# A nanobody against a thiol:disulfide interchange protein

A loop proline, just past a pair of leucines, marks the binding site on this thiol:disulfide interchange protein from a Gammaproteobacteria bacterium. The binder is a 125-residue nanobody. All structures and binding effects described here are computed, not measured.

Target: MKLTRLLCLLILLLTHASLQAADAPENTLRQGLQQLLPGKAPDSITESPLSGVYEVHYGSDIFYVSRDGRYLLQGDLYDLVQKANLTEAKRAVARKVALATVSDADKIIFKGTKTDHIIDVFTDVDCGYCRKLHQQIADYNELGIEIRYLAFPRTGINTESYYKAVSVWCSKDKQTALTRAKQGVKMPRLSCNNTVAEQFALGNQIGVDGTPTLVLADGTVIPGYKPPQELRQLLDEHFAPDRH

Starting nanobody: QVQLQESGGGLVQPGGSLRLSCAASGFTISLQNMGWFRQAPGKEREFVAASRSRDGSTNYADSVKGRFTISTDNAKNTVYLQMNSLNSGDTAVYYCAAKAFVLSDGLDEYLFDYWGQGTQVTVSS

Numbering runs sequentially along each chain and follows no antibody scheme. Mutations are always in the nanobody, and each variant is compared with its parent, the best design up to that point.

## CDR3 and the target's Asn204 helix

The CDR3 variant Ala100Ser/Asp108Val/Tyr110Glu scores above the starting design and becomes the parent. Ala100 rested against target Leu36 and Leu37; serine keeps the Leu37 contact and hydrogen-bonds to the Leu36 backbone. Val108 packs against target Asn204, where aspartate had no stable contact, while Glu110 gives up the tyrosine's packing on target Ile157 and Phe200. This comparison cannot apportion the gain.

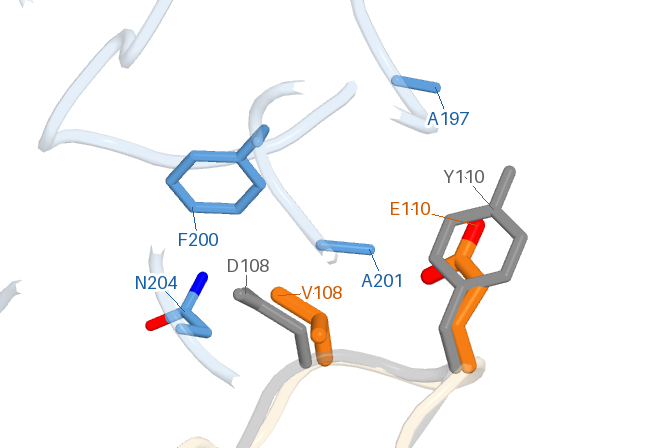
Tyr110Glu and Asp108Val near target Phe200 and Asn204, with old side chains in gray, new ones in orange and target residues in blue. Throughout, dashed lines are the polar contacts of just the one model drawn; the text counts only contacts that most of the models share.

With Gly106Asn in CDR3, computed binding goes up, and the mutation is carried forward. Glycine made no lasting contact, whereas asparagine hydrogen-bonds to target Asn204 and the backbone of target Val208. A short amide, able to donate and accept hydrogen bonds, appears well matched to this polar stretch.

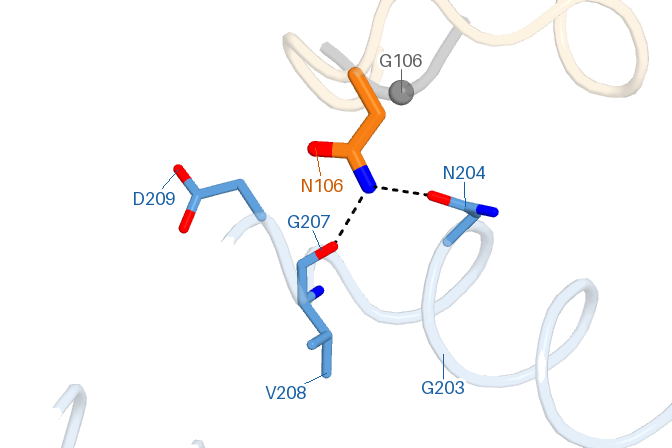
Gly106Asn with target Asn204, Gly207 and Val208.

Ser100Ala/Asn106Gly/Val108Asp, which restores three starting residues, ranks worse than the parent. The hydrogen bonds from positions 100 and 106 disappear. Asp108 now touches target Phe200 and hydrogen-bonds to target Asn204, evidently without making up the loss.

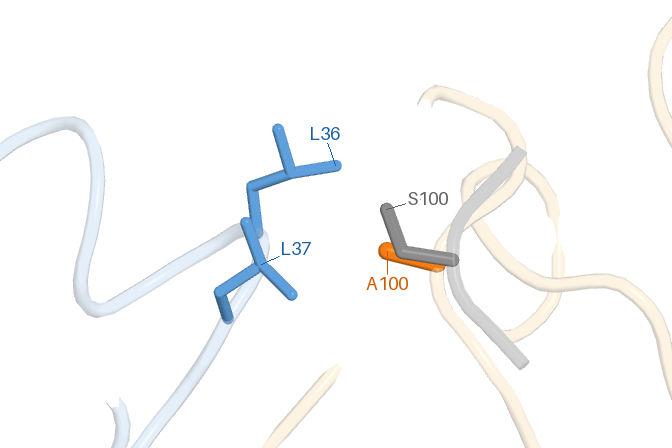
Ser100Ala beside target Leu36 and Leu37.

Arg54Trp/Leu111Tyr, spanning CDR2 and CDR3, underperforms in silico by a wide margin. Tryptophan loses the arginine's hydrogen bond to target Gln74 and finds no other partner. Leu111 lay against target Asn204 and Gln205; tyrosine packs and hydrogen-bonds with Asn204 alone. Nearby, the nanobody's Asn106 loses its bond to target Val108's neighbourhood partner Val208, and Val108 leaves Asn204. Either mutation could be responsible.

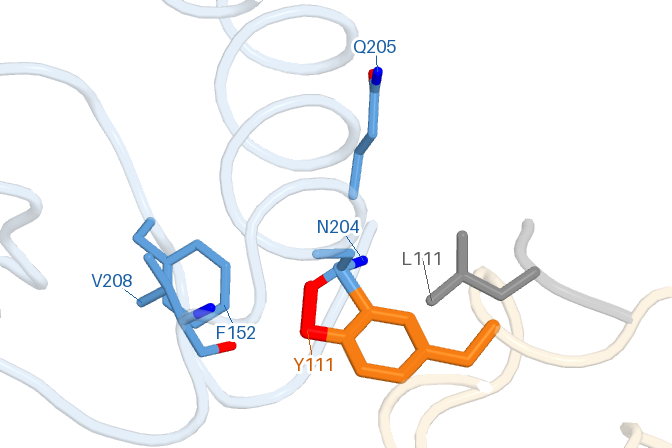
Leu111Tyr with target Asn204, Gln205 and Val208.

Leu111Lys alone is inferior by the score. Lysine keeps the packing on target Asn204 and hydrogen-bonds to its backbone, but the contact with target Gln205 and the bond from Asn106 to target Val208 are lost. Both replacements of Leu111 coincide with these losses, suggesting that leucine helps seat the loop.

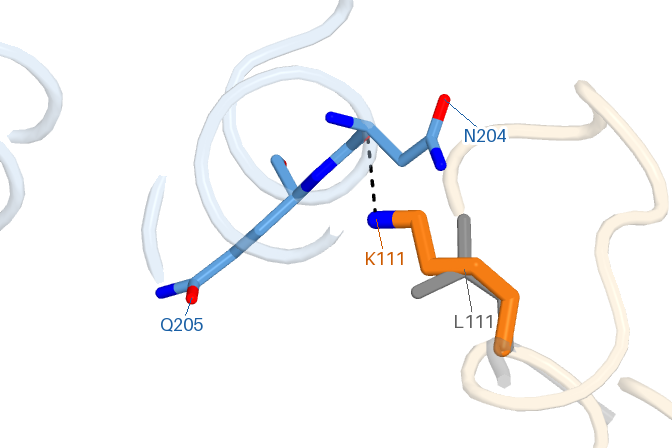
Leu111Lys beside target Asn204 and Gln205.

For Val108Asn/Asp113Tyr, both in CDR3, computed binding goes down. Asn108 adds packing on target Phe200 and a hydrogen bond to target Asn204. Tyr113 lies against target Leu37 and Lys40 but cannot form the aspartate's salt bridge with Lys40. The lost charge pair is a plausible cause, although it is not tested alone.

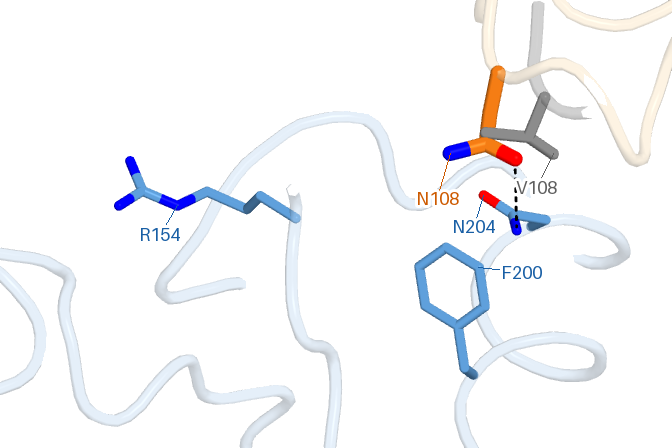
Val108Asn with target Arg154, Phe200 and Asn204.

## CDR3 and the surrounding strands and loops

Phe101Ile scores about level with the parent and is not adopted. The phenylalanine ring packed on target Leu72 and Gln74, whereas isoleucine contributes a hydrogen bond from its backbone to Gln74. The ring seems dispensable here.

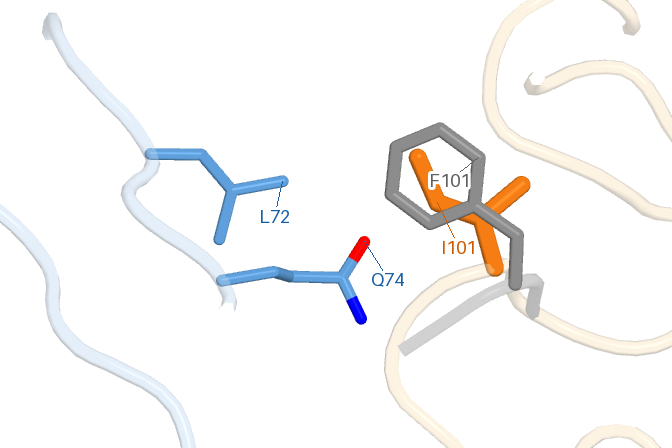
Phe101Ile beside target Leu72 and Gln74.

Asn106Tyr/Asp113Glu ranks worse. Tyrosine trades the hydrogen bonds to target Asn204 and Val208 for packing on target Phe152, Arg154 and Asp209 and a bond to the Arg154 backbone. Glu113 retains the salt bridge with target Lys40 but not the packing. Ser104 also loses its backbone bond to target Asp61, so the bulkier ring may be displacing the loop.

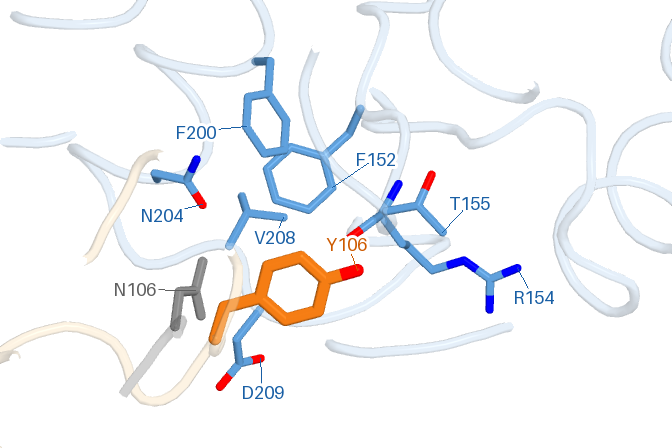
Asn106Tyr with target Phe152, Arg154, Asn204 and Asp209.

Arg54Ala/Tyr114Ala scores far below the parent. Arg54 in CDR2 hydrogen-bonded to target Gln74, and Tyr114 at the end of CDR3 both covered target Pro38 and hydrogen-bonded to its backbone. Neither alanine keeps a stable contact. Two anchors are probably lost at once, in unknown proportion.

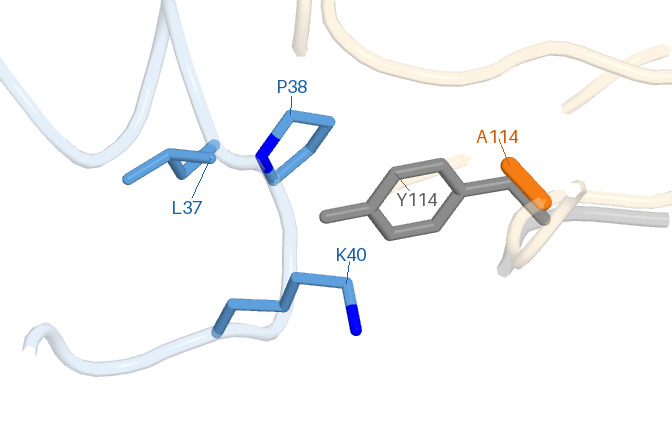
Tyr114Ala near target Leu37, Pro38 and Lys40.

On its own, Val108Asp underperforms in silico. Valine packed against target Asn204, while aspartate only grazes that residue and target Phe200. This isolates a preference for valine and suggests that it contributed to the earlier gain from the three combined mutations.

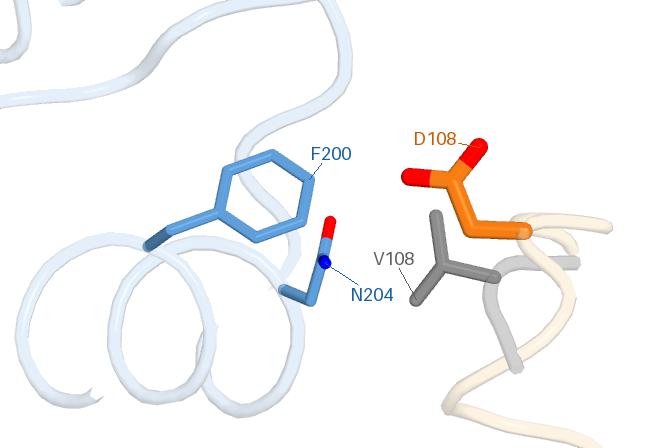
Val108Asp beside target Phe200 and Asn204.

## The target's Leu36 to Pro38 segment

Computed binding goes down sharply with Val102Phe/Tyr114Phe in CDR3. Val102 nestled among target Leu36, Leu37, Phe63, Leu72 and Gln74. Phenylalanine loses the packing on Leu37 and Gln74, though its backbone bonds to the latter. Phe114 still covers target Pro38 but lacks the hydroxyl for a hydrogen bond. The nanobody's Phe27 also leaves Pro38, and Gln32 and Ser100 lose their bonds to the target's Leu36 backbone. An oversized side chain at 102 could explain this wider disruption, but the missing hydroxyl may contribute.

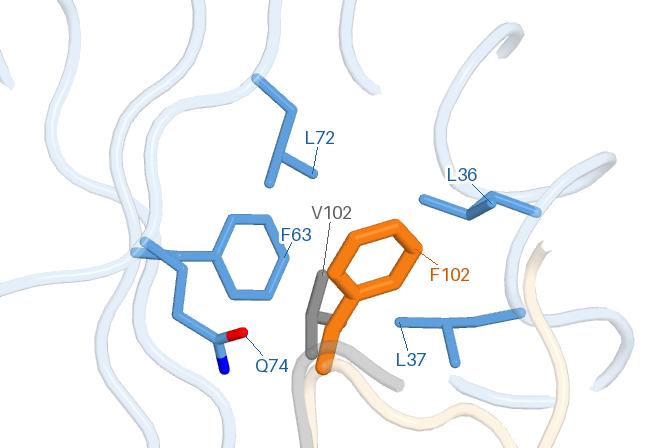
Val102Phe among target Leu36, Leu37, Phe63, Leu72 and Gln74.

Phe27Asn in CDR1 is far inferior by the score. Phenylalanine lay against target Pro38, a favorable pairing of an aromatic ring with proline. The variant yields no reliable model of the complex, so its contacts cannot be read. The ring may matter for this packing, for the shape of CDR1, or both.

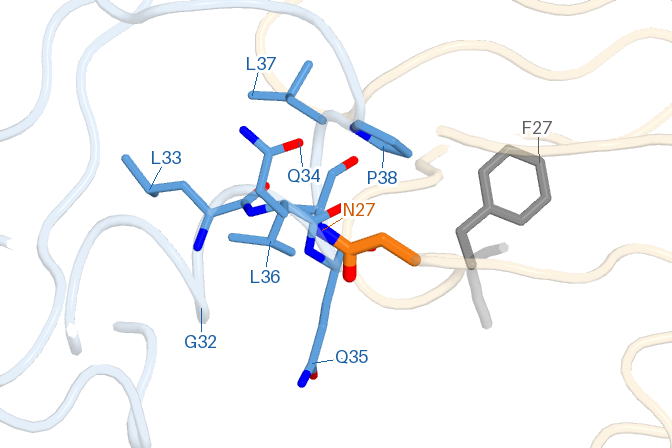
Phe27Asn overlaid on the parent's pose, near target Leu36, Leu37 and Pro38.

The adjacent Thr28Phe leaves computed binding essentially unchanged, and the parent stands. Threonine has no steady contact in the parent, and phenylalanine merely brushes target Gln35, consistent with a peripheral position.

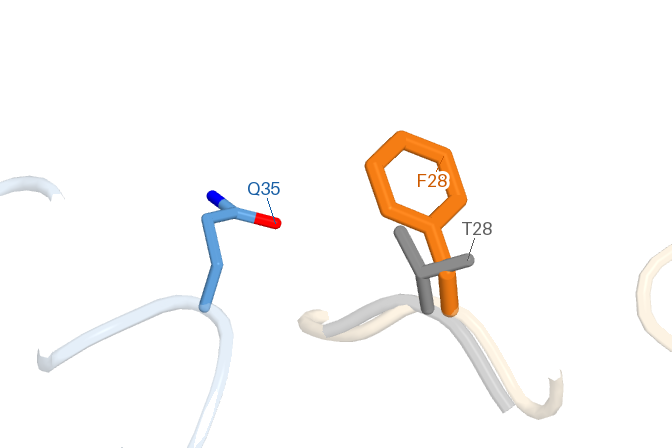
Thr28Phe beside target Gln35.

## The target's Asp61 region and Asn204 helix

Leu103Trp/Val108His/Tyr114Ala, all in CDR3, ranks far worse. Tryptophan touches the same target residues as leucine (Leu37, Tyr58 and Asp61), but neighboring Ser104 loses its backbone bond to Asp61. His108 moves from target Asn204 to Thr155, Gly156, Phe200 and the Arg154 backbone. Ala114 again leaves target Pro38, a loss shared with the Arg54Ala/Tyr114Ala variant, though no single cause is established.

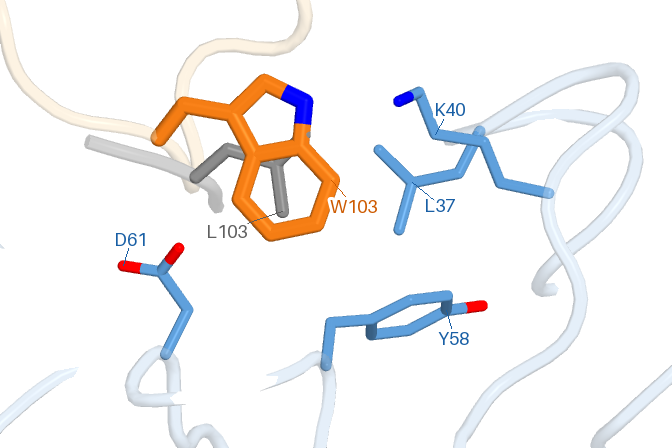
Leu103Trp with target Leu37, Lys40, Tyr58 and Asp61.

Arg54Ile/Ser100Asn/Leu111Tyr scores well below the parent, by a large margin. The original residues engaged target Gln74, Leu36 and Leu37, and Asn204 and Gln205, respectively. The variant cannot be placed on the target with confidence, so no new contacts are available to explain the result.

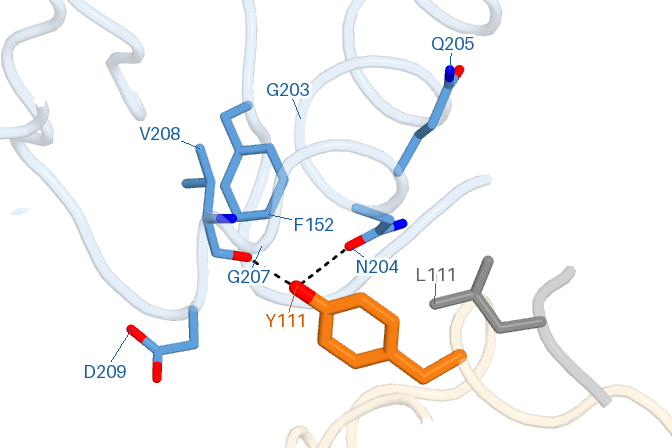
Leu111Tyr near target Asn204, Gln205 and Val208.

Ser104Asn/Asp105Gly in CDR3 outperforms the parent in silico and replaces it. Asn104 keeps the serine's hydrogen bonds to target Asp61 and the Asn204 backbone, adds one to the Gln205 backbone, and packs on target Gly207. Position 105 has no stable contact before or after. The longer amide may supply the gain, or glycine may ease the loop's turn and remove a charge near an acidic surface.

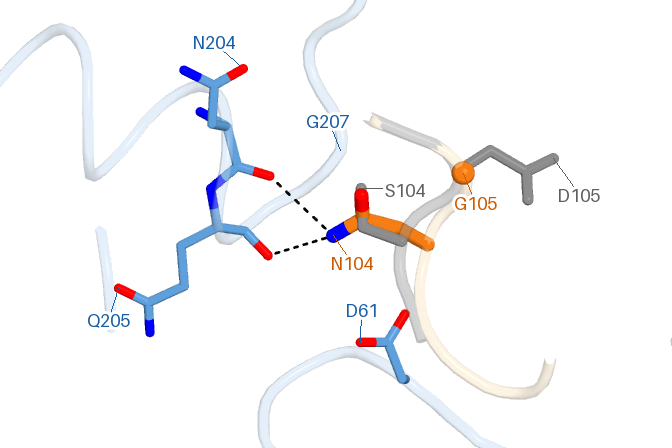
Ser104Asn and Asp105Gly with target Asp61, Asn204, Gln205 and Gly207.

## The interface as a whole

The best design carries Ala100Ser/Ser104Asn/Asp105Gly/Gly106Asn/Asp108Val/Tyr110Glu, all in CDR3. It ranks far better than the start, and its interface is predicted with confidence.

Final nanobody: QVQLQESGGGLVQPGGSLRLSCAASGFTISLQNMGWFRQAPGKEREFVAASRSRDGSTNYADSVKGRFTISTDNAKNTVYLQMNSLNSGDTAVYYCAAKSFVLNGNLVEELFDYWGQGTQVTVSS

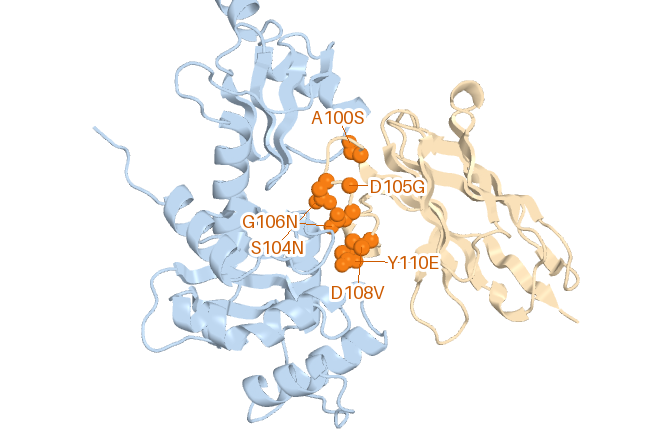
The final complex, with the target in pale blue, the nanobody in pale orange and side chains that differ from the start as orange spheres.

The predictions favor a binder that covers the target's hydrophobic patch and hydrogen-bonds to the exposed backbone around it. Target Pro38 is met by aromatic rings at nanobody positions 27 and 114, the latter a tyrosine. Val102 and Leu103 occupy the patch formed by target Leu36, Leu37, Tyr58, Phe63 and Leu72, while Gln32 and Ser100 bond to the Leu36 backbone. The target's Asn204 to Val208 stretch suits short amides at 104 and 106, with aliphatic Val108 and Leu111 alongside. Asp113 pairs with target Lys40 and Arg54 with target Gln74. Positions 28 and 101 each tolerate the one substitution tried.

The clearest choices to avoid are asparagine at 27, aspartate at 108 and lysine at 111, each of which lowers predicted binding alone. The predictions also disfavor replacing Arg54, Asp113 or Tyr114, and placing large rings at 102, 103, 106 or 111, although that evidence comes only from combined mutations.